Designing a small helical binder for an archaeal dephospho-CoA kinase

The surface this binder covers is made of the edge of a beta sheet and the helices and loops beside it, where nonpolar and aromatic side chains lie among charged ones. It belongs to dephospho-CoA kinase from a Nitrososphaerales archaeon, the enzyme that completes the synthesis of coenzyme A. All structures and outcomes here are computed, with binding judged from models of the complex and never measured.

The target sequence, which may be one domain of the protein: MKKLIKKLILVTGMPGSGKSVVREVAEELGMPVLIMGDVIREEVKKRGLKEEAKSYEFVMRDIRSKLGDQIVAKMIAKKLESIKTDIVFIDGVRSLEEVRYFKTMAKHVHILALLSPFQTRLRRLSSRNRSGDPKNEEELEERDKAELKLGLGDVIAKADYYLVNDDRPKDVFKEDAKKAIIGLVRINQIG

The starting binder, with 65 residues in four helices: MKRPLTEEEKKEFKKFYDLAKAIQRDPEVREKFRNDPELRKKMAKFFKKYYYYLFYYKSYKKLLQ

Backbone model:
Amino acid sequence: MKKLIKKLILVTGMPGSGKSVVREVAEELGMPVLIMGDVIREEVKKRGLKEEAKSYEFVMRDIRSKLGDQIVAKMIAKKLESIKTDIVFIDGVRSLEEVRYFKTMAKHVHILALLSPFQTRLRRLSSRNRSGDPKNEEELEERDKAELKLGLGDVIAKADYYLVNDDRPKDVFKEDAKKAIIGLVRINQIG
Amino acid sequence: MKRPLTEEEKKEFKKFYDLAKAIQRDPEVREKFRNDPELRKKMAKFFKKYYYYLFYYKSYKKLLQ
């Protein structure tokens, strides 16, 4: 692949940290979003596994152990080939290995990290009821451990922007996300 | 489940927690952070040292009391 995409904005954060709000804002501003977790959900379905948190966690680790630490990023990269916009968001990056791969595909790569405390994240996940989401405290703790084992903490530590999503109203957080996204879009522009 | 932070650890946690919020809110702080390798190294050390409290603790407000 010779032509580099202009900019990739890599979004990371623990489950329930508010990545869906960032995705909503990015899409409202006309930027497509690719979701790394969707690759995992598709694989759970392909394998005929029960669509629950344990299956998601198993597949999340299994495909990486068998096919390498960059496999999910490579599958997302195939989806990038059909996208013509200058700026694309990639939601759910979990390791510096994935970040390194994406840096080979874009002129500029920026990391946006969401920080949110455990009980806040648990409430959001319980009310959202998405396939494969943790449903209780024990499941969320196990998911958090799995995410950190993949390297999520290292990605957060290297972020260019942070969004703290604690006990503030959703519309206030959404406005904060919009400001952060506009700032990331403008980085590396002359003027 | 895990020990409370010492008073020195609470001060360090608050310093970097406030920095993360400042990066969110202030374009000048964001640009300085992005362009400061030593500050970025300190942030990375902060996340490694305090990852349990950042991700498993119930409330940042209670943590800092």
């Amino acid at each position: 692949m010779k032509k580099l995409i202009k900019k990739l904005i890599l979004v990371t954060g623990m489950p329930g940290s508010g990545k869906s709000v960032v995705r909503e804002v990015a899409e409202e501003l006309g930027m497509p979003v690719l979701i790394m977790g969707d690759v995992i959900r598709e694989e759970v379905k392909k394998r005929g596994l029960k669509e629950e948190a344990k299956s998601y966690e198993f597949v999340m680790r299994d495909i990486r152990s068998k096919l390498g630490d960059q496999i999910v990023a490579k599958m997302i990269a195939k989806k990038l080939e059909s996208i013509k916009t200058d700026i694309v968001f990639i939601d759910g990056v979990r390791s510096l290995e994935e970040v390194r791969y994406f840096k080979t595909m874009a002129k500029h790569v920026h990391i946006l990290a969401l920080l949110s405390p455990f009980q806040t994240r648990l409430r959001r996940l319980s009310s959202r009821n998405r396939s494969g989401d943790p449903k209780n405290e024990e499941e969320l703790e196990e998911r958090d451990k799995a995410e950190l084992k993949l390297g999520l903490g290292d990605v957060i530590a290297k972020a260019d922007y942070y969004l703290v999503n604690d006990d503030r109203p959703k519309d206030v957080f959404k406005e904060d996300a919009k400001k952060a996204i506009i700032g990331l879009v403008r980085i590396n522009q002359i003027g | 489940m895990k020990r409370p932070l010492t008073e020195e650890e609470k001060k360090e946690f608050k310093k970097f927690y406030d920095l993360a919020k400042a990066i969110q809110r202030d374009p000048e702080v964001r640009e300085k952070f992005r362009n400061d390798p030593e500050l970025r190294k300190k942030m990375a050390k902060f996340f490694k040292k305090y990852y349990y409290y950042l991700f498993y603790y119930k409330s940042y407000k209670k943590l800092l009391q």

Substitutions are always in the binder. Each variant is made from the baseline, the best design up to that point, and compared with it.

The first variant changes Ala44 to Ile and Lys58 to Ser. Ala44, in helix 3, rests on the target's Ala157, and Lys58, in the following loop, lies against its Gln119. Computed binding holds about level, and the starting design remains the baseline. Ile44 meets the same alanine, Ser58 only grazes the target's Pro117 and Gln119, and the binder's Arg30 loses its hydrogen bond to the target's Tyr161. The larger side chain finds no new partner, though small gains and losses could be cancelling.

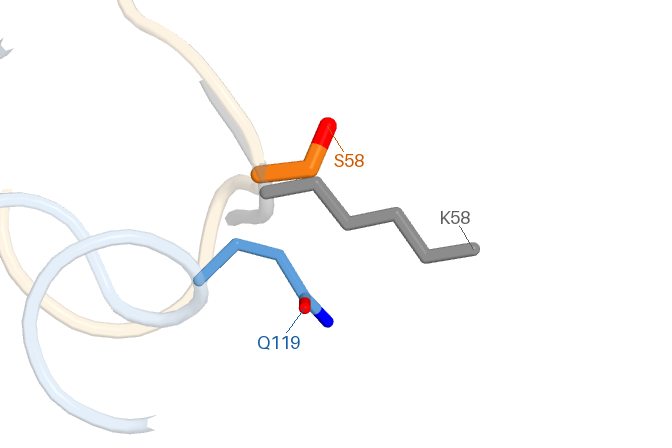
Lys58 to Ser beside the target's Gln119, with the old side chain in gray, the new one in orange and target residues in blue. Each close-up shows one of several predicted models, with close polar atoms joined by dashes; the text follows the consensus of the predictions, so the two can differ.

The next variant pairs Phe33 to Ile with Leu54 to Tyr. Phe33, in helix 2, packs against the target's Tyr162, while Leu54, in helix 3, just brushes its Ser116 and Pro117. Computed binding goes down, and the pair is dropped. The model cannot place this binder with confidence, so its contacts are unknown. Losing a ring at 33 or crowding the interface at 54 might be responsible, but the two cannot be separated.

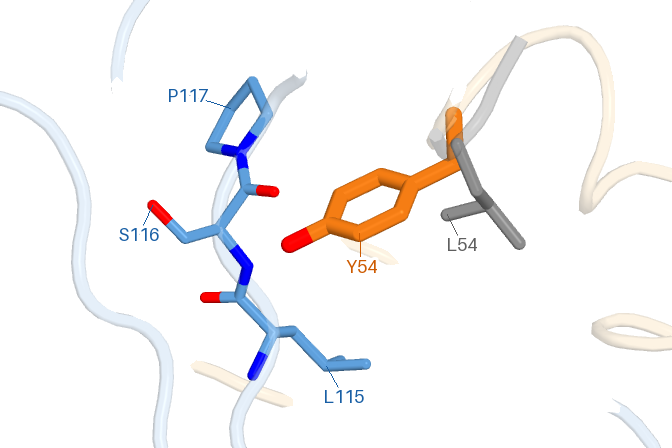
Leu54 to Tyr, with the target's Leu115, Ser116 and Pro117.

Ala20 to Gly comes together with Tyr60 to Phe. Ala20, in helix 1, touches the target's Tyr162, and Tyr60, in helix 4, sits on its Ser116 and Pro117. The result is a fall in computed binding, and neither substitution is kept. Again there is no reliable model of the interface. Glycine removes a methyl group and tends to loosen a helix, which could explain the fall, although the missing hydroxyl at 60 may also matter.

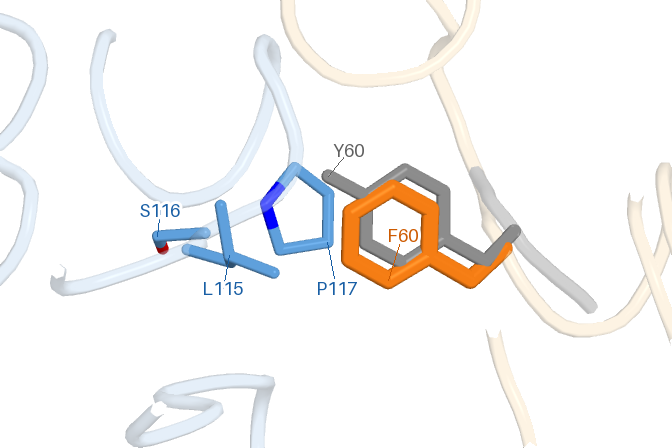
Tyr60 to Phe near the target's Leu115, Ser116 and Pro117.

Another variant changes Ala20 to Ile and Lys21 to Leu, neighbors in helix 1 that contact the target's Tyr162 and Val164 respectively. Computed binding goes up sharply, and this becomes the baseline. Ile20 keeps the contact with Tyr162 and also reaches the target's Leu115, while Leu21 takes over the packing on Val164. These strand residues form a largely nonpolar patch, which isoleucine probably fills better than alanine, and which leucine can cover without bringing a charge. How the gain divides between the two is unknown.

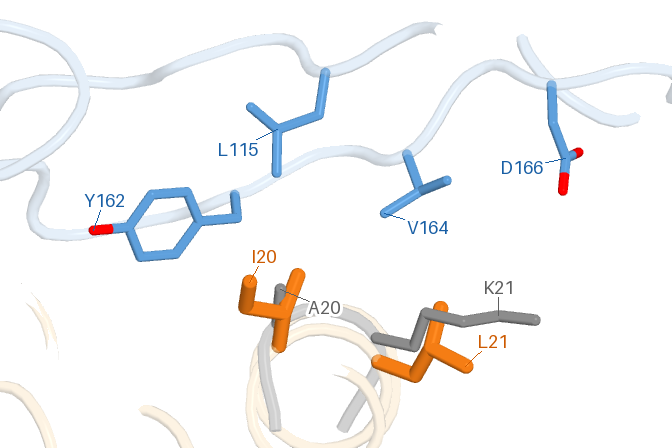
Ala20 to Ile and Lys21 to Leu, with the target's Leu115, Tyr162, Val164 and Asp166.

Arg40 to Tyr is then tried alone. From helix 3, the arginine forms a salt bridge with the target's Asp160 and a hydrogen bond to the backbone of its Lys158. Computed binding drops steeply, so Arg40 stays. The tyrosine lies against Lys158 and hydrogen bonds to the backbone of the target's Ala159, but the salt bridge is gone. A positive side chain suits a place that offers both a carboxylate and backbone carbonyls, and a neutral ring appears to be a poor replacement.

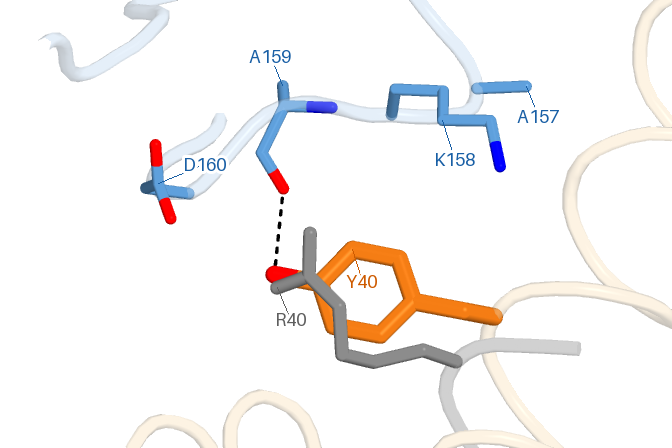
Arg40 to Tyr beside the target's Ala157, Lys158, Ala159 and Asp160.

The following variant combines Arg40 to Tyr with Arg30 to Lys. Alongside the contacts of Arg40 just described, Arg30 in helix 2 packs on the target's Tyr161 and hydrogen bonds to it. Here too computed binding goes far down, and the baseline stands. The binder's position in the model is uncertain. Tyr40 causes a large loss by itself, so this result says little about Lys30.

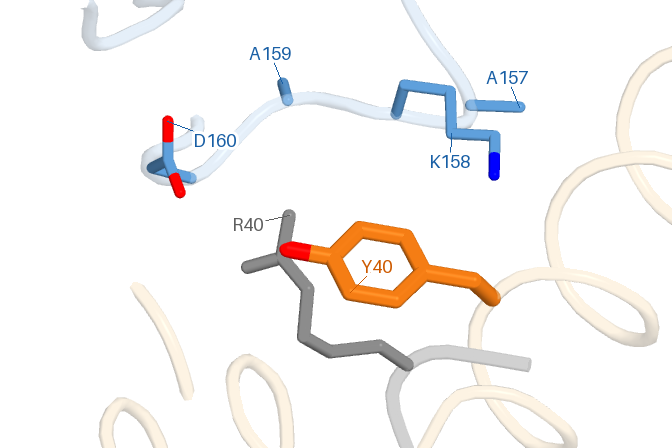
Arg40 to Tyr, made together with Arg30 to Lys, near the target's Ala157 through Asp160.

Arg30 to Lys by itself keeps the positive charge while changing the group that meets the target's Tyr161. Computed binding goes down, and the arginine is retained. Lys30 still packs on Tyr161 but makes no hydrogen bond. New contacts from the binder's Ile23 to Tyr161, and from its Phe33 to the target's Asp160, do not compensate. Arginine's long reach and flat guanidinium group may fit the aromatic ring better than lysine's small amine.

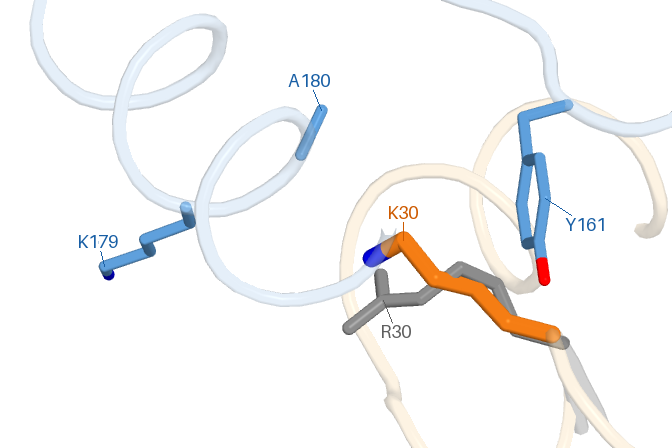
Arg30 to Lys, with the target's Tyr161, Lys179 and Ala180.

Tyr57 to Ala alters the loop between helices 3 and 4, where the residue's backbone hydrogen bonds to the backbone of the target's Phe118. Computed binding goes up, and Ala57 joins the baseline. The hydrogen bond survives, as it needs no particular side chain. The contacts do not explain the gain; perhaps the loop settles more easily without a bulky ring.

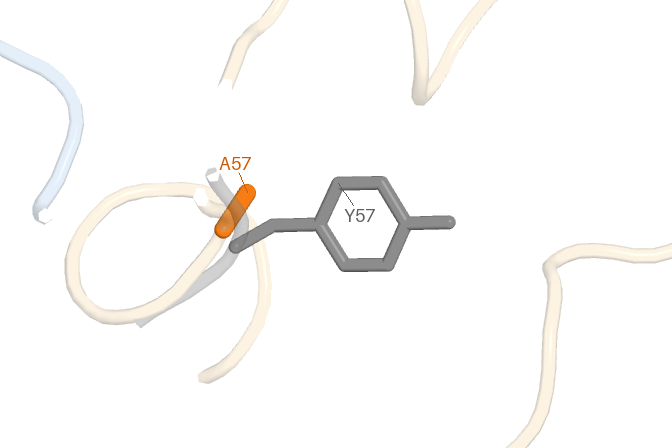
Tyr57 to Ala, with no target residue near enough to be drawn.

Next door, Tyr56 to Phe removes the hydroxyl from a helix 3 ring that lies against the target's Phe118, Asp144 and Leu148. There is no clear change in computed binding, and Tyr56 remains. Phenylalanine touches the same residues, and the binder's Tyr51 picks up a contact with Leu148. The ring seems to supply the packing with little help from its hydroxyl.

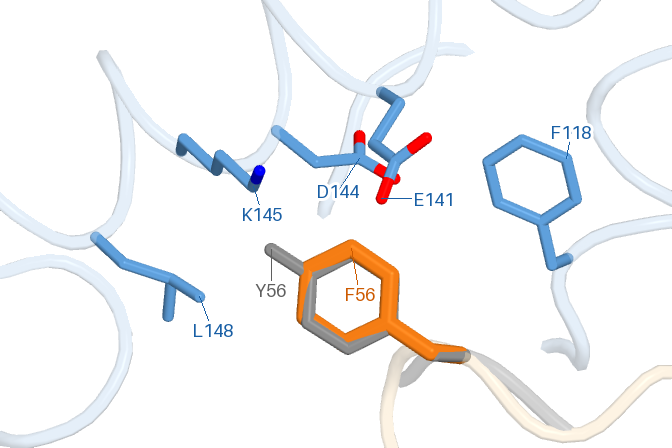
Tyr56 to Phe among the target's Phe118, Glu141, Asp144, Lys145 and Leu148.

Arg34 to Gln replaces a helix 2 side chain that rests on the target's Ile187. Computed binding is essentially unchanged, as is the baseline. Gln34 instead hydrogen bonds to the backbone of the target's Asp160, and the binder's Lys58 regains its contact with the target's Gln119. This looks like a trade of one modest contact for another.

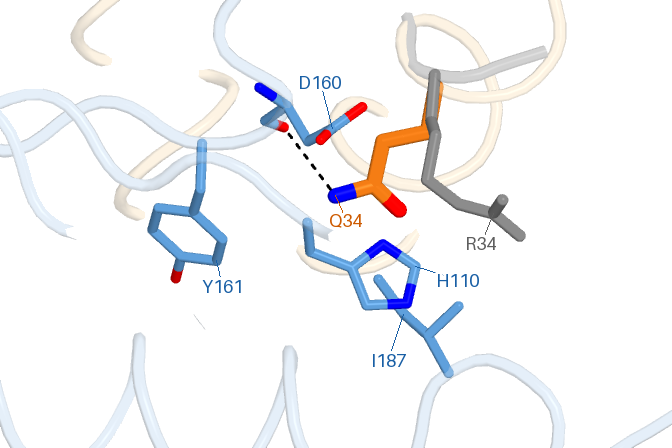
Arg34 to Gln, with the target's His110, Asp160, Tyr161 and Ile187.

Tyr17 to Phe and Phe55 to Tyr are made together. Tyr17, in helix 1, packs on the target's Val164. Phe55, in helix 3, sits among the target's Met14, Leu148 and Ile156, and its backbone hydrogen bonds to the target's Arg121. The pair raises computed binding and is carried forward. Both new residues keep the same partners, so the contacts offer no explanation. Phenylalanine may suit the nonpolar valine, or the added hydroxyl at 55 may improve the fit, but neither substitution is tested alone.

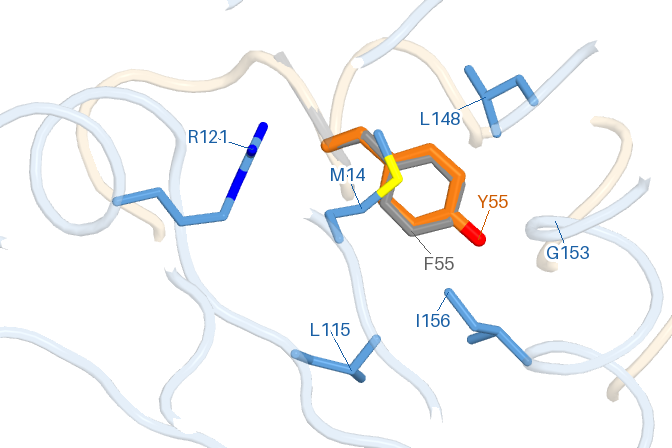
Phe55 to Tyr, with the target's Met14, Leu115, Arg121, Leu148, Gly153 and Ile156.

Arg30 to Ile changes a residue that, in the current baseline, packs on the target's Tyr161 without a hydrogen bond. Computed binding goes down, and the substitution is discarded. Ile30 still touches Tyr161, but the binder's Ile23 loses contact with the target's Tyr162. Since both lysine and isoleucine fall short, arginine's advantage probably involves its shape and reach, beyond charge or hydrogen bonding alone.

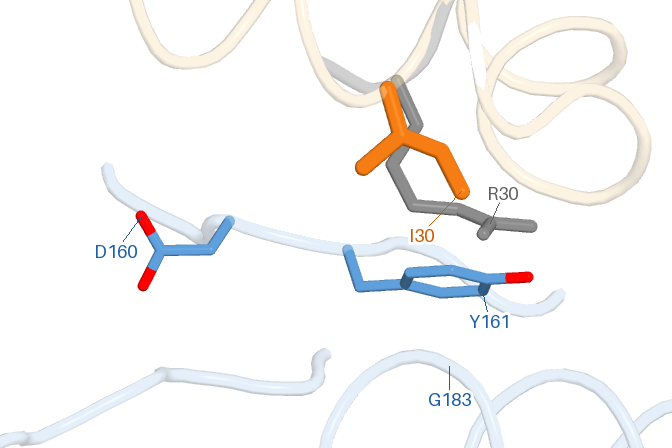
Arg30 to Ile beside the target's Asp160, Tyr161 and Gly183.

A further variant joins Phe33 to Tyr with Tyr56 to Phe. Phe33 lies on the target's Tyr162, and Tyr56 now contacts its Phe118 and Asp144. Computed binding stays about where it is, and neither is adopted. Tyr33 only skims the target's Ala159 and Tyr162, while Phe56 adds a contact with its Leu148. Both positions remain aromatic, which may be why the exchange matters so little.

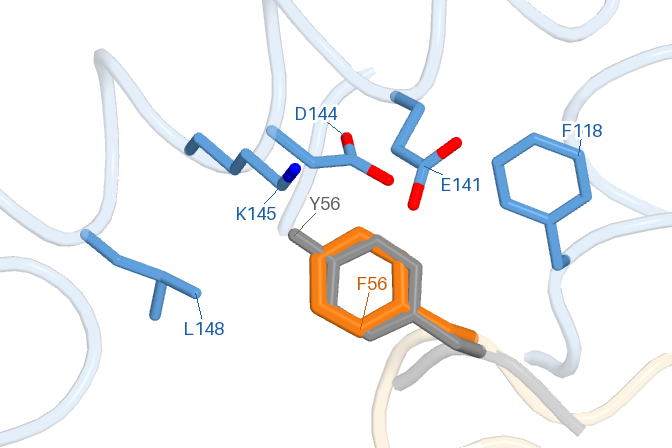
Tyr56 to Phe, made together with Phe33 to Tyr, near the target's Phe118, Asp144 and Leu148.

Arg34 to Gln is tried on the present baseline, where the arginine still leans on the target's Ile187. The effect on computed binding is negligible, so Arg34 stays. Glutamine again hydrogen bonds to the backbone of the target's Asp160. The same outcome in two backgrounds suggests that this position does not need a positive charge.

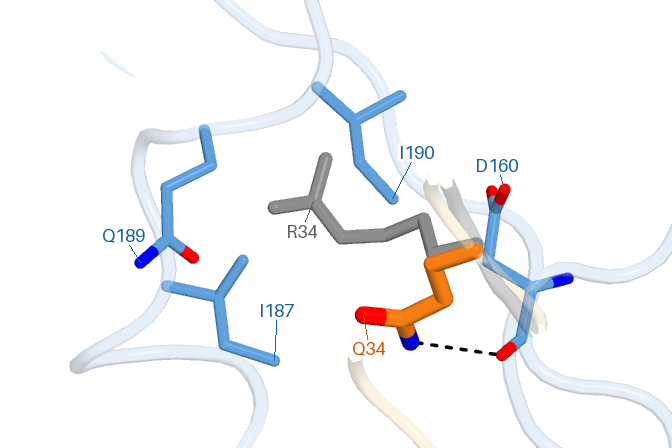
Arg34 to Gln near the target's Asp160, Ile187, Gln189 and Ile190.

Arg30 to Lys is next coupled with Phe33 to Gln, changing the helix 2 residues that pack on the target's Tyr161 and Tyr162 respectively. Computed binding goes down by a wide margin, and the baseline is kept. Lys30 stays on Tyr161, but Gln33 leaves Tyr162 and makes only faint contact with the target's Asp160. Lys30 alone costs less in an earlier baseline, so losing the ring at 33 probably adds to the loss.

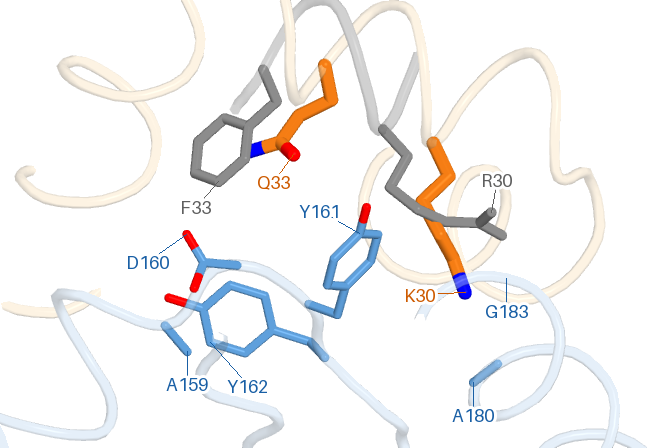
Arg30 to Lys and Phe33 to Gln, with the target's Ala159, Asp160, Tyr161 and Tyr162.

Phe33 to Tyr, now on its own, adds a hydroxyl to the ring that meets the target's Tyr162. Computed binding barely moves, and Phe33 remains. Tyr33 lightly touches the target's Ala159, Asp160 and Tyr162. Because this looser contact is tolerated, the ring may matter as much for supporting the binder's own helices as for packing on the target.

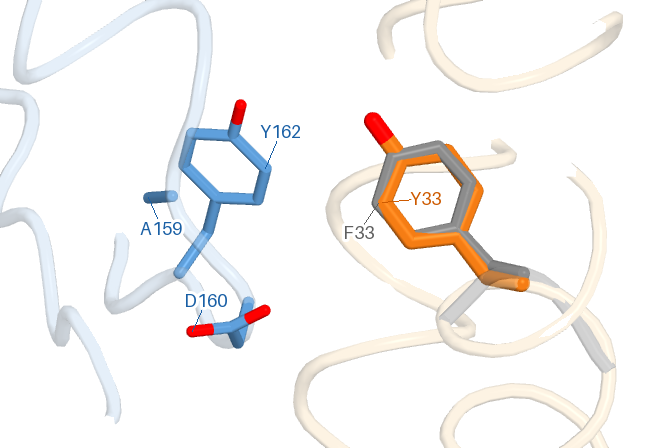
Phe33 to Tyr beside the target's Ala159, Asp160 and Tyr162.

Phe47 to Val shrinks a helix 3 residue that contacts the target's Leu115, Ile156, Ala157 and Tyr162. Computed binding comes out much the same, leaving the baseline in place. Val47 keeps these partners except Leu115. Elsewhere in the binder, Ala44 gains a contact with Ala157, Lys48 forms a salt bridge with the target's Asp154, and Ile23 shifts from the target's Tyr162 to its Tyr161. These adjustments may offset the lost bulk.

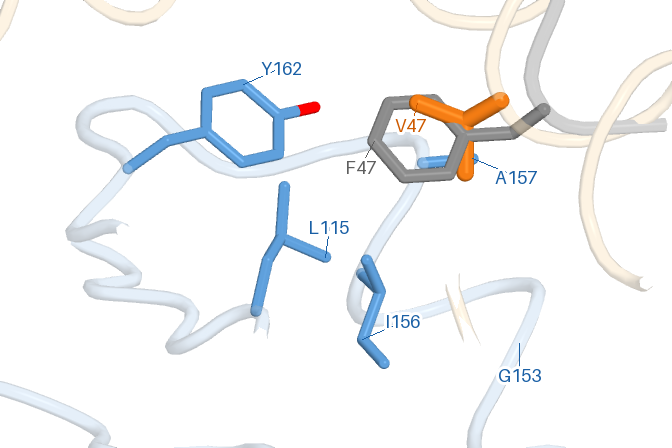
Phe47 to Val among the target's Leu115, Gly153, Ile156, Ala157 and Tyr162.

Phe47 to Val is also combined with Tyr56 to Phe, the former residue sitting in that same nonpolar patch and the latter on the target's Phe118 and Asp144. Computed binding shows no real shift, and the pair is not kept. Val47 again loses the target's Leu115, while Phe56 reaches its Leu148. The binder's Ala44 and Lys48 settle on the target's Ala157, its Gln24 packs against the target's Asp176, and its Ile23 leaves the target's Tyr162. The interface seems able to rearrange around both substitutions without net benefit.

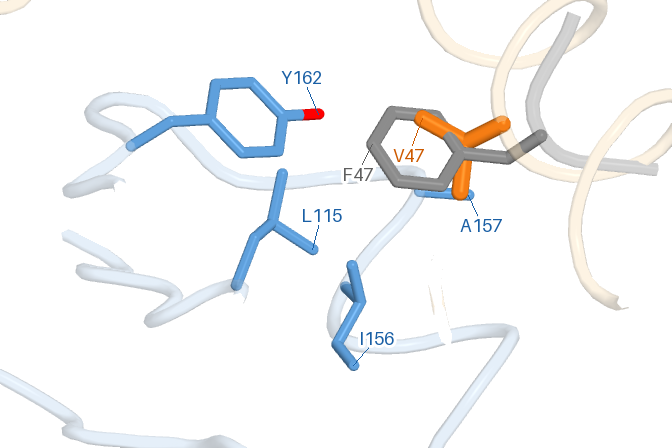
Phe47 to Val, made together with Tyr56 to Phe, near the target's Leu115, Ile156, Ala157 and Tyr162.

The best design overall carries Tyr17 to Phe, Ala20 to Ile, Lys21 to Leu, Phe55 to Tyr and Tyr57 to Ala. Its computed binding is far above that of the start, and its interface is predicted with confidence.

Its sequence: MKRPLTEEEKKEFKKFFDLILAIQRDPEVREKFRNDPELRKKMAKFFKKYYYYLYYAKSYKKLLQ

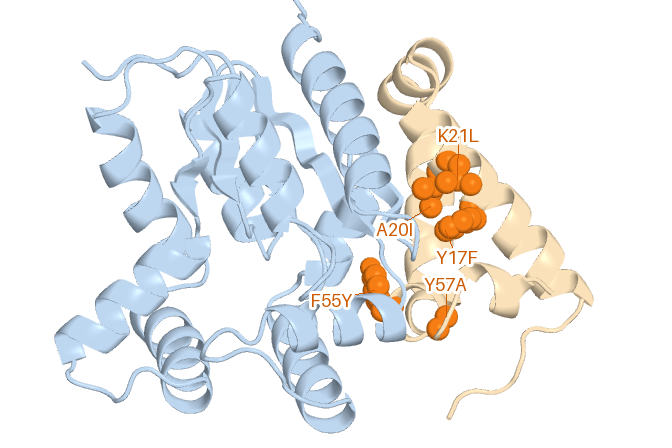
The final complex, with the target in pale blue, the binder in pale orange and side chains that differ from the start as orange spheres.

For this target, the predictions chiefly favor nonpolar coverage of the strand residues Leu115, Tyr162 and Val164. The binder's Ile20 and Leu21 together give the largest gain there, with Phe17, Ile23, Met43 and Phe47 completing the patch and Gln24 hydrogen bonding to the target's Val164 backbone and Asp176. They also favor arginine at binder position 40, facing the target's Asp160, arginine at 30, against its Tyr161, and an aromatic ring at 33. Further along the binder, Tyr55 covers the target's Met14, Leu148 and Ile156, either tyrosine or phenylalanine serves at 56, and alanine is preferred to tyrosine at 57, where the contact is through the backbone. Glutamine at 34 and valine at 47 are tolerated without predicted gain. The substitutions to avoid are tyrosine at 40 and lysine or isoleucine at 30. Glycine at 20, isoleucine or glutamine at 33, tyrosine at 54 and phenylalanine at 60 call for caution, though each appears only as half of a pair that lowers computed binding.